Reading an Antibody Interface with Quinol Monooxygenase YgiN

The target is YgiN from Microbacteriaceae, or possibly one domain of it: MTLRHVVTWTFAEPDPAARMRQLLEFKALLDALPPVIPEILALEVGINELYPDANWHITLVSEFADQAALERYQVHPAHKAVIEHNRGRTSGRAAVDFTVA

The starting binder is an antibody Fv: VH: EVQLVQSGAEVKKPGASVKVSCKASGYTSDYDYIHWVRQAPGQGLEWIGGIYPGSEVTKYRQKFQGRVTMTADTSTSTVYMELSSLRSEDTAVYYCARTTVYIEPGKITALIDVWGQGTLVTVSS VL: DVQVTQSPSSLSASVGDRVTITCRSSQSKSRLKTKTFLSWYLHKPGKAPQLLIYEVSNRLSGVPDRFSGSGSGTDFTLTISSLQPEDFATYYCMQNGAPRLTFGQGTKVEIK

Folding the sequences together gives this model.
């Protein structure tokens, strides 16, 4: 049994080229976390490729052993640094956490 | 500057256990992850597992699950690896290694650049 | 889990030679495609492994510029542009796949 942690964001930047640069930066930072944060069992970051006027901009799909592991991840200095780098850039956040067999 | 100093060589009989220590000197963080890696004679490097000393959260390679236990004593900045039910195939040099995390604006880097000197464990009848 | 295969297993070379070592990783069986990071290590008998290259191509501070790394996807290369006497050692690629470390089987570089 593992815990799936899914987060999806919108970014406030209206210019598509400037927004893509911000999305690529955020993806690179998230992708750097697994070697740093052993609690991460799996992590994939996807930037939206379809329906740009309807869909949100970027998603994180990750996996943790349990809620305690997820909570240690959230307070880890590397995770906090990613959140701080992204501060002021996002305009929406949605999260779903669920157990996977 | 961080150094990792391991306990001395051990000679064991099959079926016994061995406990190797790895003491960090210099700056350490509750978020430093310590890996254990071994090399048997004529073989390559093999990852055994690792531990987060602050929380004692561990991950073991499946091959070693059930025979290895990693623990930490943060008051002495020391981690331990205990391997039980020793076999002749467990003869190896055992290394501890630390993940060094560099957090910079817009960049996060993890390096495994600090290694202990190694501990020879010999299992012989 | 990710498998990592090095080629060749060994090679003989002379001081001044250009040496190329390759490393190929397999894809993880995981449903999620977690990014992994490839590093290169030098290992001599009686000494701890020594990090040379991290994140495919970055030299660790203090590593001579004759060492370079390249690659993408599943294929990676360590190049020593002009082999020196101190470079005779075994070289390992290592893939960091959170938190599992996966080493290639090693490439022994011997004096011809």
């Amino acid at each position: 049994m593992t815990l799936r942690h899914v987060v999806t964001w919108t970014f406030a930047e209206p210019d598509p080229a400037a927004r893509m640069r911000q999305l690529l930066e955020f993806k690179a930072l998230l992708d750097a976390l697994p070697p740093v944060i052993p609690e991460i069992l799996a992590l994939e970051v996807g930037i939206n490729e379809l329906y740009p006027d309807a869909n949100w901009h970027i998603t994180l799909v990750s996996e943790f052993a349990d809620q305690a592991a997820l909570e240690r991840y959230q307070v880890h200095p590397a995770h906090k640094a990613v959140i701080e780098h992204n501060r002021g850039r996002t305009s929406g956040r949605a999260a779903v956490d669920f157990t996977v067999a | 500057e961080v150094q990792l100093v391991q306990s001395g060589a051990e000679v064991k009989k099959p079926g016994a256990s061995v406990k190797v220590s790895c003491k960090a000197s210099g700056y350490t963080s509750d978020y430093d992850y310590i890996h254990w890696v071994r090399q048997a004679p004529g073989q390559g490097l093999e990852w055994i597992g690792g531990i987060y000393p602050g929380s004692e959260v561990t991950k073991y390679r499946q091959k070693f699950q059930g025979r290895v236990t990693m623990t930490a004593d943060t008051s002495t900045s020391t981690v331990y690896m205990e391997l039980s039910s020793l076999r002749s195939e467990d003869t190896a040099v055992y290394y501890c290694a630390r993940t060094t995390v560099y957090i910079e604006p817009g960049k996060i880097t993890a390096l495994i650049d600090v290694w202990g000197q190694g501990t020879l464990v010999t299992v012989s009848s | 889990d990710v498998q990592v295969t090095q080629s060749p297993s060994s090679l003989s070379a002379s001081v001044g030679d250009r040496v190329t070592i390759t490393c190929r990783s397999s894809q993880s069986k995981s449903r999620l495609k977690t990014k992994t990071f490839l590093s290169w290590y030098l290992h001599k008998p009686g000494k701890a492994p020594q990090l040379l290259i991290y994140e495919v191509s970055n030299r660790l501070s203090g590593v001579p510029d004759r060492f370079s790394g390249s690659g993408s996807g599943t294929d990676f290369t360590l190049t020593i542009s002009s082999l020196q006497p101190e470079d005779f050692a075994t070289y390992y690629c290592m893939q960091n796949g959170a938190p599992r470390l996966t080493f290639g089987q090693g490439t022994k570089v011997e004096i011809k």

The site centres on the target's loop from P34 to I40. Around it lie strand residues such as A42, L43 and E44, helical D31 and A32, and a largely helical stretch from R72 to H85. Binder residues are marked VH or VL and numbered sequentially along each chain; unmarked residues are the target's. Every structure and every effect on binding here comes from computation, not experiment.

Q: VH Y31, in CDR-H1, rests against H76 and P77. With Y to V at position 31, is predicted binding up, down or flat?

A: Flat. Valine reaches the same residues, so the ring seems dispensable, although VH A110 leaves P35. The start remains the best design so far.

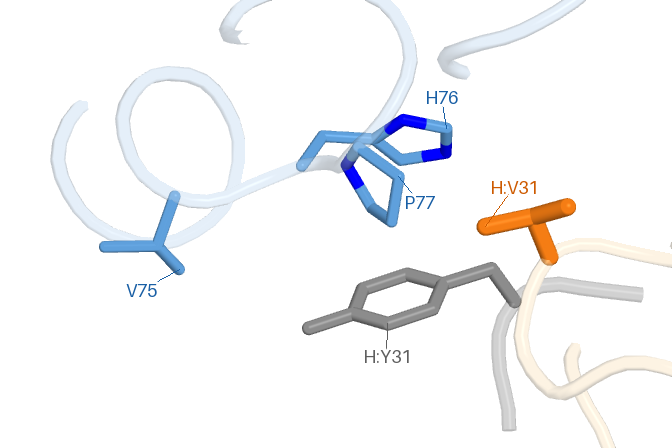
Y to V at VH position 31, with the old side chain gray, the new one orange, and target V75, H76 and P77 blue. These views use one predicted model apiece and draw its polar contacts as dashes; some don't hold up in repeat predictions, and the text doesn't count them.

Q: VL T34, in CDR-L1, touches P34 and hydrogen-bonds to the backbone of L43. Does T to I at position 34 reduce predicted affinity?

A: Yes, it reduces it. Isoleucine keeps P34 and adds A42, but has no hydroxyl for the hydrogen bond, and VL L32 loses S62. The added packing probably cannot repay the missing bond. Threonine stays.

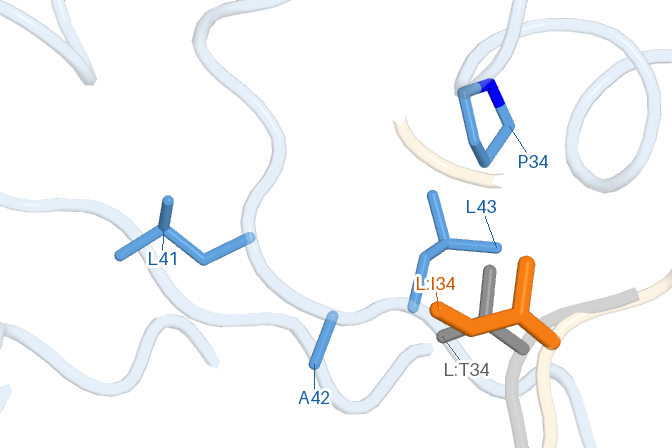
T to I at VL position 34, with target P34, A42 and L43.

Q: VL F37, in CDR-L1, lies against D31, A32 and P35. Can a design with F to Q at position 37 out-bind the best design so far?

A: No, it is predicted to tie. Glutamine keeps only P35, and VL L32 loses S62, while VH Y52 gains a hydrogen bond to E39. These changes may cancel. Phenylalanine stays.

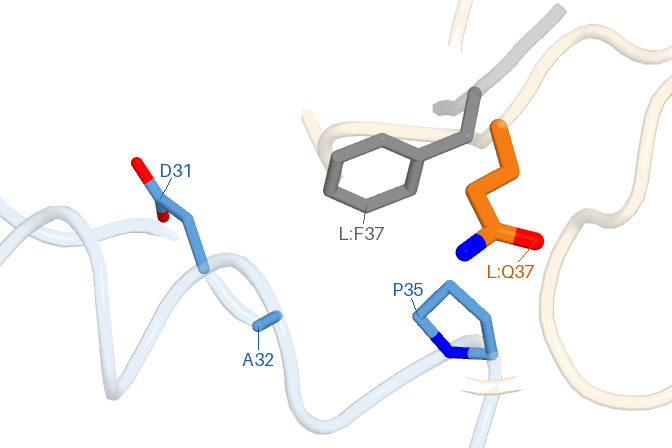
F to Q at VL position 37, with target D31, A32 and P35.

Q: Take VL F37 again, against that same patch. Up, down or flat: modelled binding after F to Y at position 37?

A: Flat. Tyrosine holds A32 and P35 and hydrogen-bonds to the backbone of D31. That bond may only replace one the hydroxyl would make with water. The replacement is not kept.

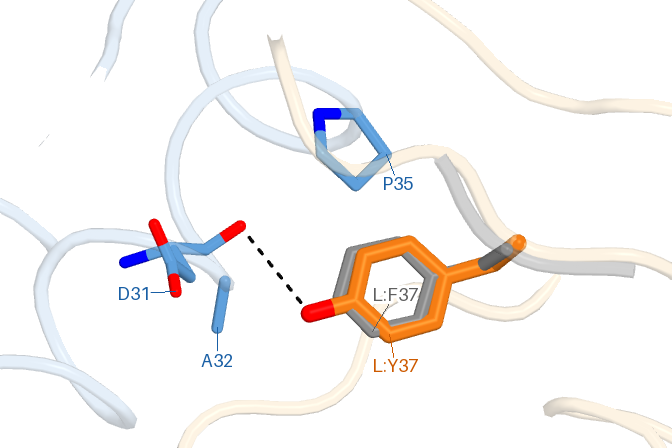
F to Y at VL position 37, with target D31, A32 and P35.

Q: VL S30, in CDR-L1, only grazes A42. Does S to R at position 30 reduce expected affinity?

A: No, it leaves it about as is. Arginine finds no lasting partner on the target, which suggests a peripheral position. Serine stays.

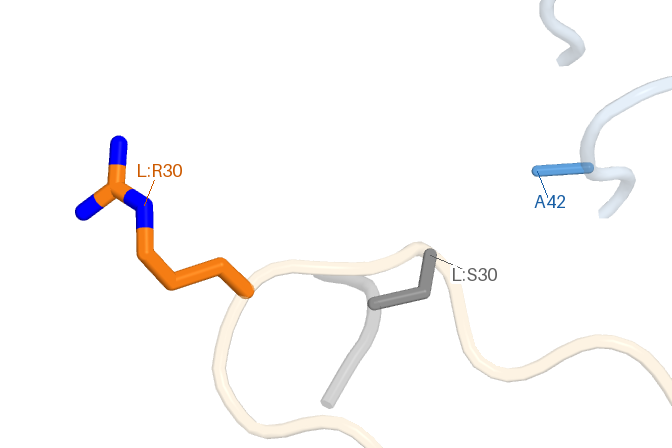
S to R at VL position 30, with target A42.

Q: VH Y33, in CDR-H1, leans on P38. Can Y to L at position 33 beat the best design so far?

A: No, the prediction is a tie, and tyrosine stays. Leucine has no stable hold on the target, VH V57 leaves R72, VH A110 leaves P35, and VL P99 leaves P38. The contacts do not explain why this costs so little.

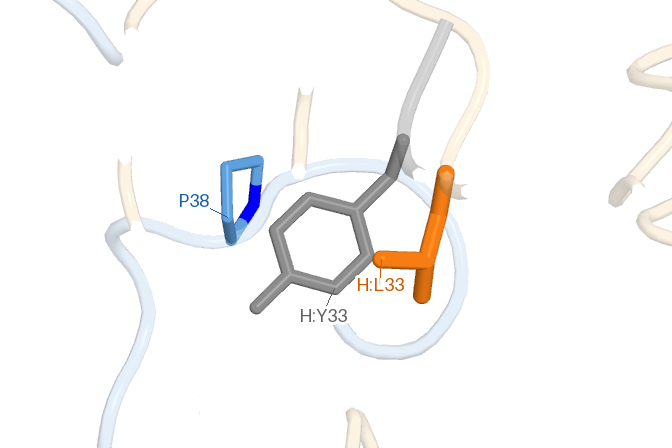
Y to L at VH position 33, with target P38.

Q: Return to VL F37, covering D31, A32 and P35. After F to N at position 37, is computed binding up, down or flat?

A: Down. Asparagine keeps only P35. VL K33 trades its backbone hydrogen bond to E44 for one to L43, VL T34 loses its bond to L43, and VL L32 leaves E44. Since glutamine also lacks the ring yet ties, this disturbance of the loop is the likelier cause. We keep phenylalanine.

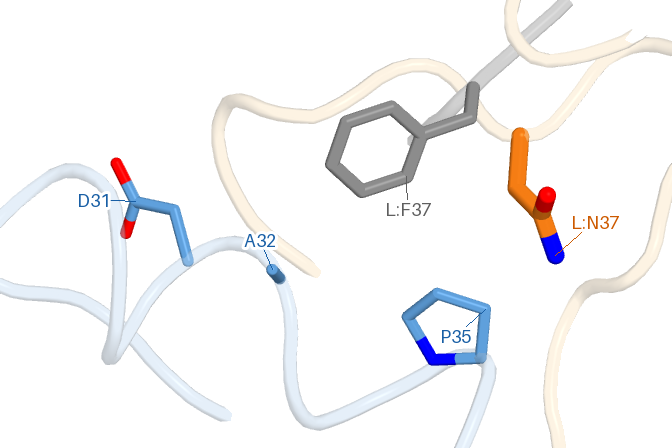
F to N at VL position 37, with target D31, A32 and P35.

Q: VH T99, in CDR-H3, just brushes P35. Does T to Y at position 99 reduce predicted affinity?

A: Yes, it does. Tyrosine presses on P35 and hydrogen-bonds to its backbone, and VH I103 gains A81, but VH A110 loses P35. Perhaps the large ring crowds its own loop. Threonine stays.

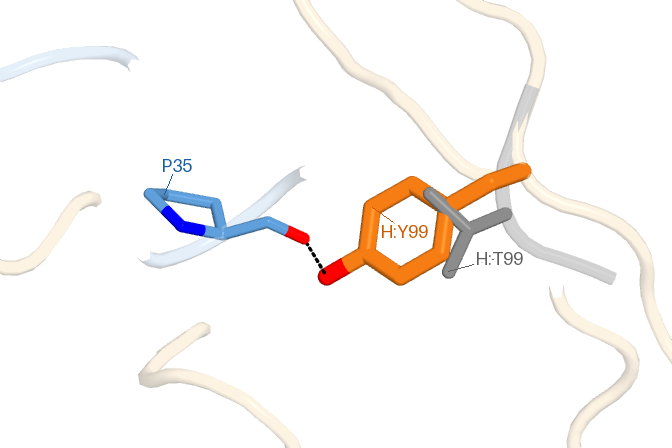
T to Y at VH position 99, with target P35.

Q: VH Y31 still meets H76 and P77. Can a design with Y to S at position 31 out-bind the best design so far?

A: No, they come out level in the prediction. Serine makes no persistent contact, VH V57 loses R72, and VH I108 gains A32. Together with valine, this suggests that the position contributes little. Tyrosine stays.

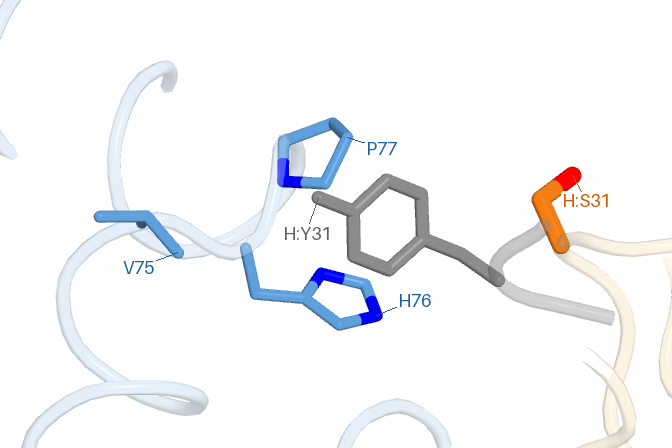
Y to S at VH position 31, with target V75, H76 and P77.

Q: VH V57, in CDR-H2, sits against R72. Up, down or flat: expected binding after V to S at position 57?

A: Flat. Serine hardly reaches R72, so that contact is probably worth little. We keep valine.

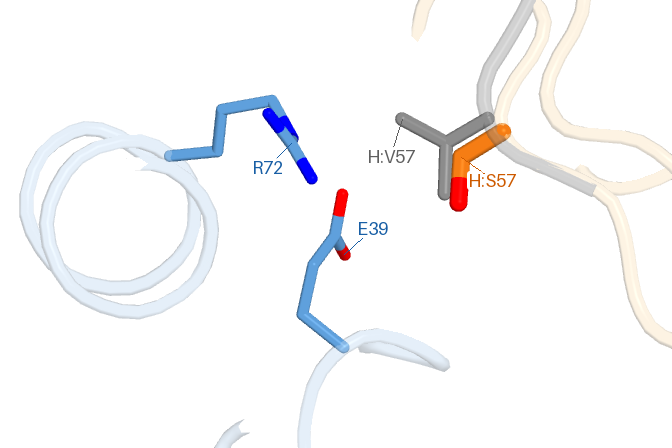
V to S at VH position 57, with target E39 and R72.

Q: VL P99, in CDR-L3, contacts P38. Does P to A at position 99 reduce modelled affinity?

A: No, it raises it greatly, and this becomes the best design so far. Alanine itself only skims P34 and P35. On the other chain, however, VH K59 now hydrogen-bonds to the backbones of P38 and I40, and VH V57 moves from R72 to E39. Removing the rigid proline plausibly lets CDR-H2 settle onto the target loop, whose carbonyls suit a lysine's amino group.

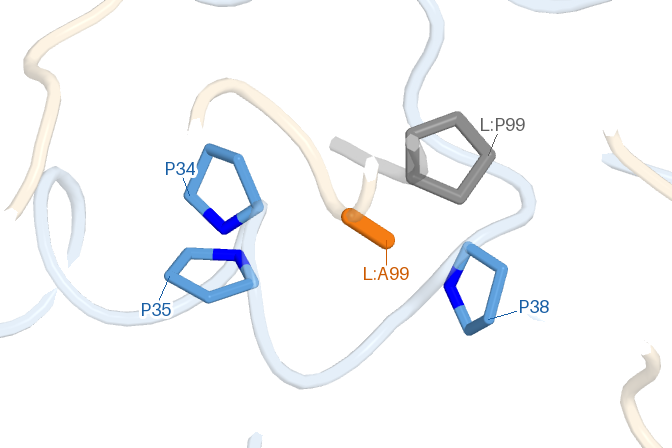
P to A at VL position 99, with target P34, P35 and P38.

Q: With VL A99 in place, VH Y33 rests on P38. Can Y to L at position 33 beat this design?

A: Yes, it is predicted to, and the replacement is carried forward. Leucine now holds P38, VH Y52 packs against H76, VH S55 hydrogen-bonds to E39, and VH I103 shifts from P77 to A81. The same replacement ties alongside VL P99, so the rearranged interface seems to bring a smaller hydrophobic side chain within reach.

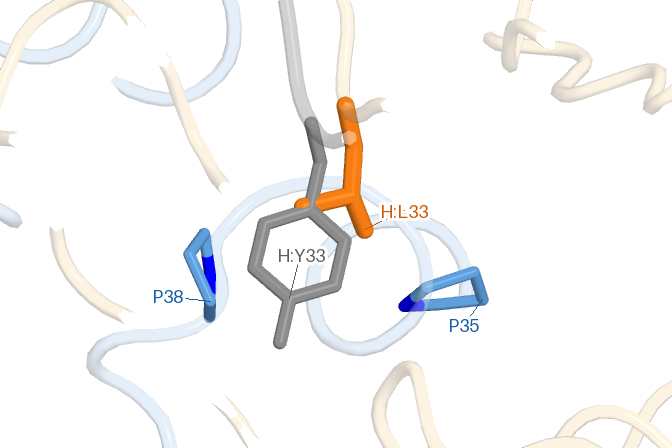
Y to L at VH position 33, with target P35 and P38.

Q: VH T99 now lightly touches P35 and V36. After T to P at position 99, is predicted binding up, down or flat?

A: Down. Proline has no settled contact, and the other contacts are unchanged. As tyrosine also does worse, threonine may support the shape of CDR-H3, which either bulk or a constrained backbone could upset. It stays.

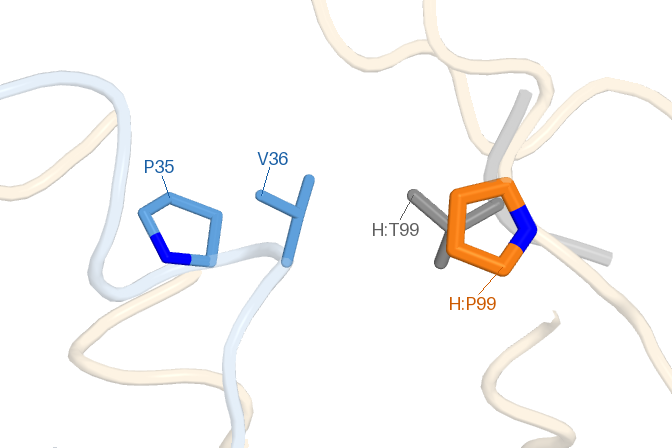
T to P at VH position 99, with target P35 and V36.

Q: VL T34 still touches P34 and bonds to the L43 backbone. In this newer background, does T to I at position 34 reduce computed affinity?

A: Yes, sharply. Isoleucine again exchanges the hydrogen bond for contact with A42, and VL L32 loses S62, though VH I103 regains P77. A loss in both backgrounds points to the hydroxyl, so we keep threonine.

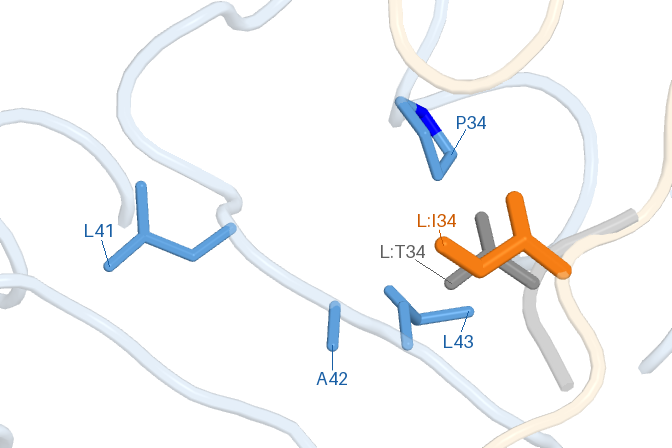
T to I at VL position 34, with target P34, A42 and L43.

Q: VH Y52, in CDR-H2, lies against P38 and H76 and hydrogen-bonds to H76. Can a design with Y to E at position 52 out-bind the best design so far?

A: Yes, by prediction it can, and glutamate is kept. It preserves the P38 contact and the bond to H76, while VH L33 gains V36. It also sits near the like charge of E39, and VH S55 loses its bond to that residue. A carboxylate may partner histidine well enough to outweigh this, but the contacts do not settle the matter.

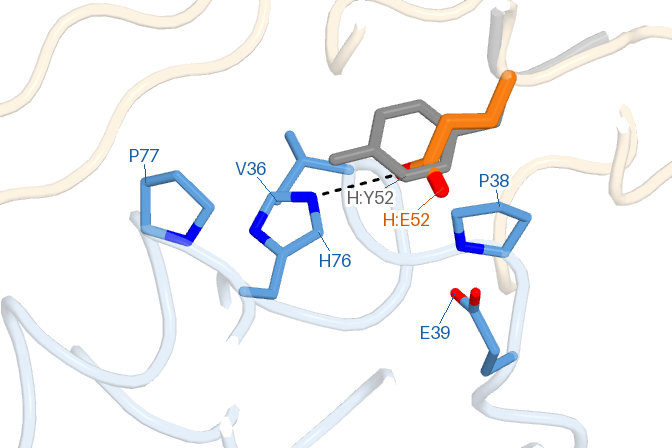
Y to E at VH position 52, with target V36, P38, E39 and H76.

This last design is the best overall. It carries VL A99, VH L33 and VH E52, and is predicted to bind far better than the start, with a confidently modelled interface.

Its sequence is: VH: EVQLVQSGAEVKKPGASVKVSCKASGYTSDYDLIHWVRQAPGQGLEWIGGIEPGSEVTKYRQKFQGRVTMTADTSTSTVYMELSSLRSEDTAVYYCARTTVYIEPGKITALIDVWGQGTLVTVSS VL: DVQVTQSPSSLSASVGDRVTITCRSSQSKSRLKTKTFLSWYLHKPGKAPQLLIYEVSNRLSGVPDRFSGSGSGTDFTLTISSLQPEDFATYYCMQNGAARLTFGQGTKVEIK

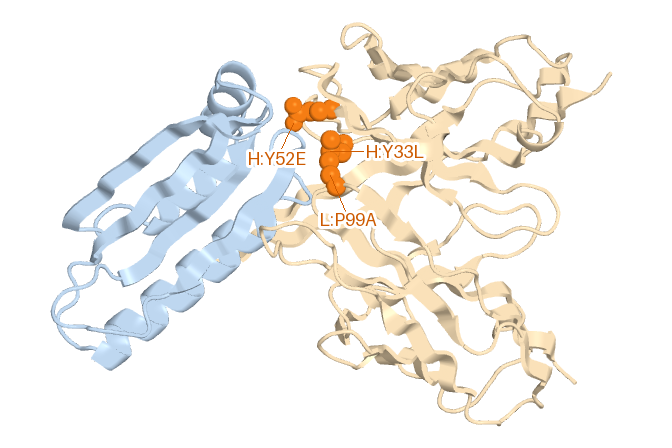
The whole final complex, with the target pale blue, the binder pale orange, and side chains that differ from the start as orange spheres.

What, then, does this target want? The predictions favor hydrogen bonds to its exposed backbone: a small hydroxyl at VL T34 for L43, and lysine at VH K59 for P38 and I40, apparently enabled by alanine at VL position 99. They favor hydrophobic cover for the proline-rich loop, with VH L33 on V36 and P38 and VL F37 on P35, though tyrosine or glutamine also serves at the latter position. For H76, they prefer glutamate to tyrosine at VH position 52.

VH positions 31 and 57 and VL position 30 tolerate the replacements tried in the starting design. The predictions argue against isoleucine at VL position 34, asparagine at VL position 37, proline at VL position 99, and tyrosine or proline at VH position 99.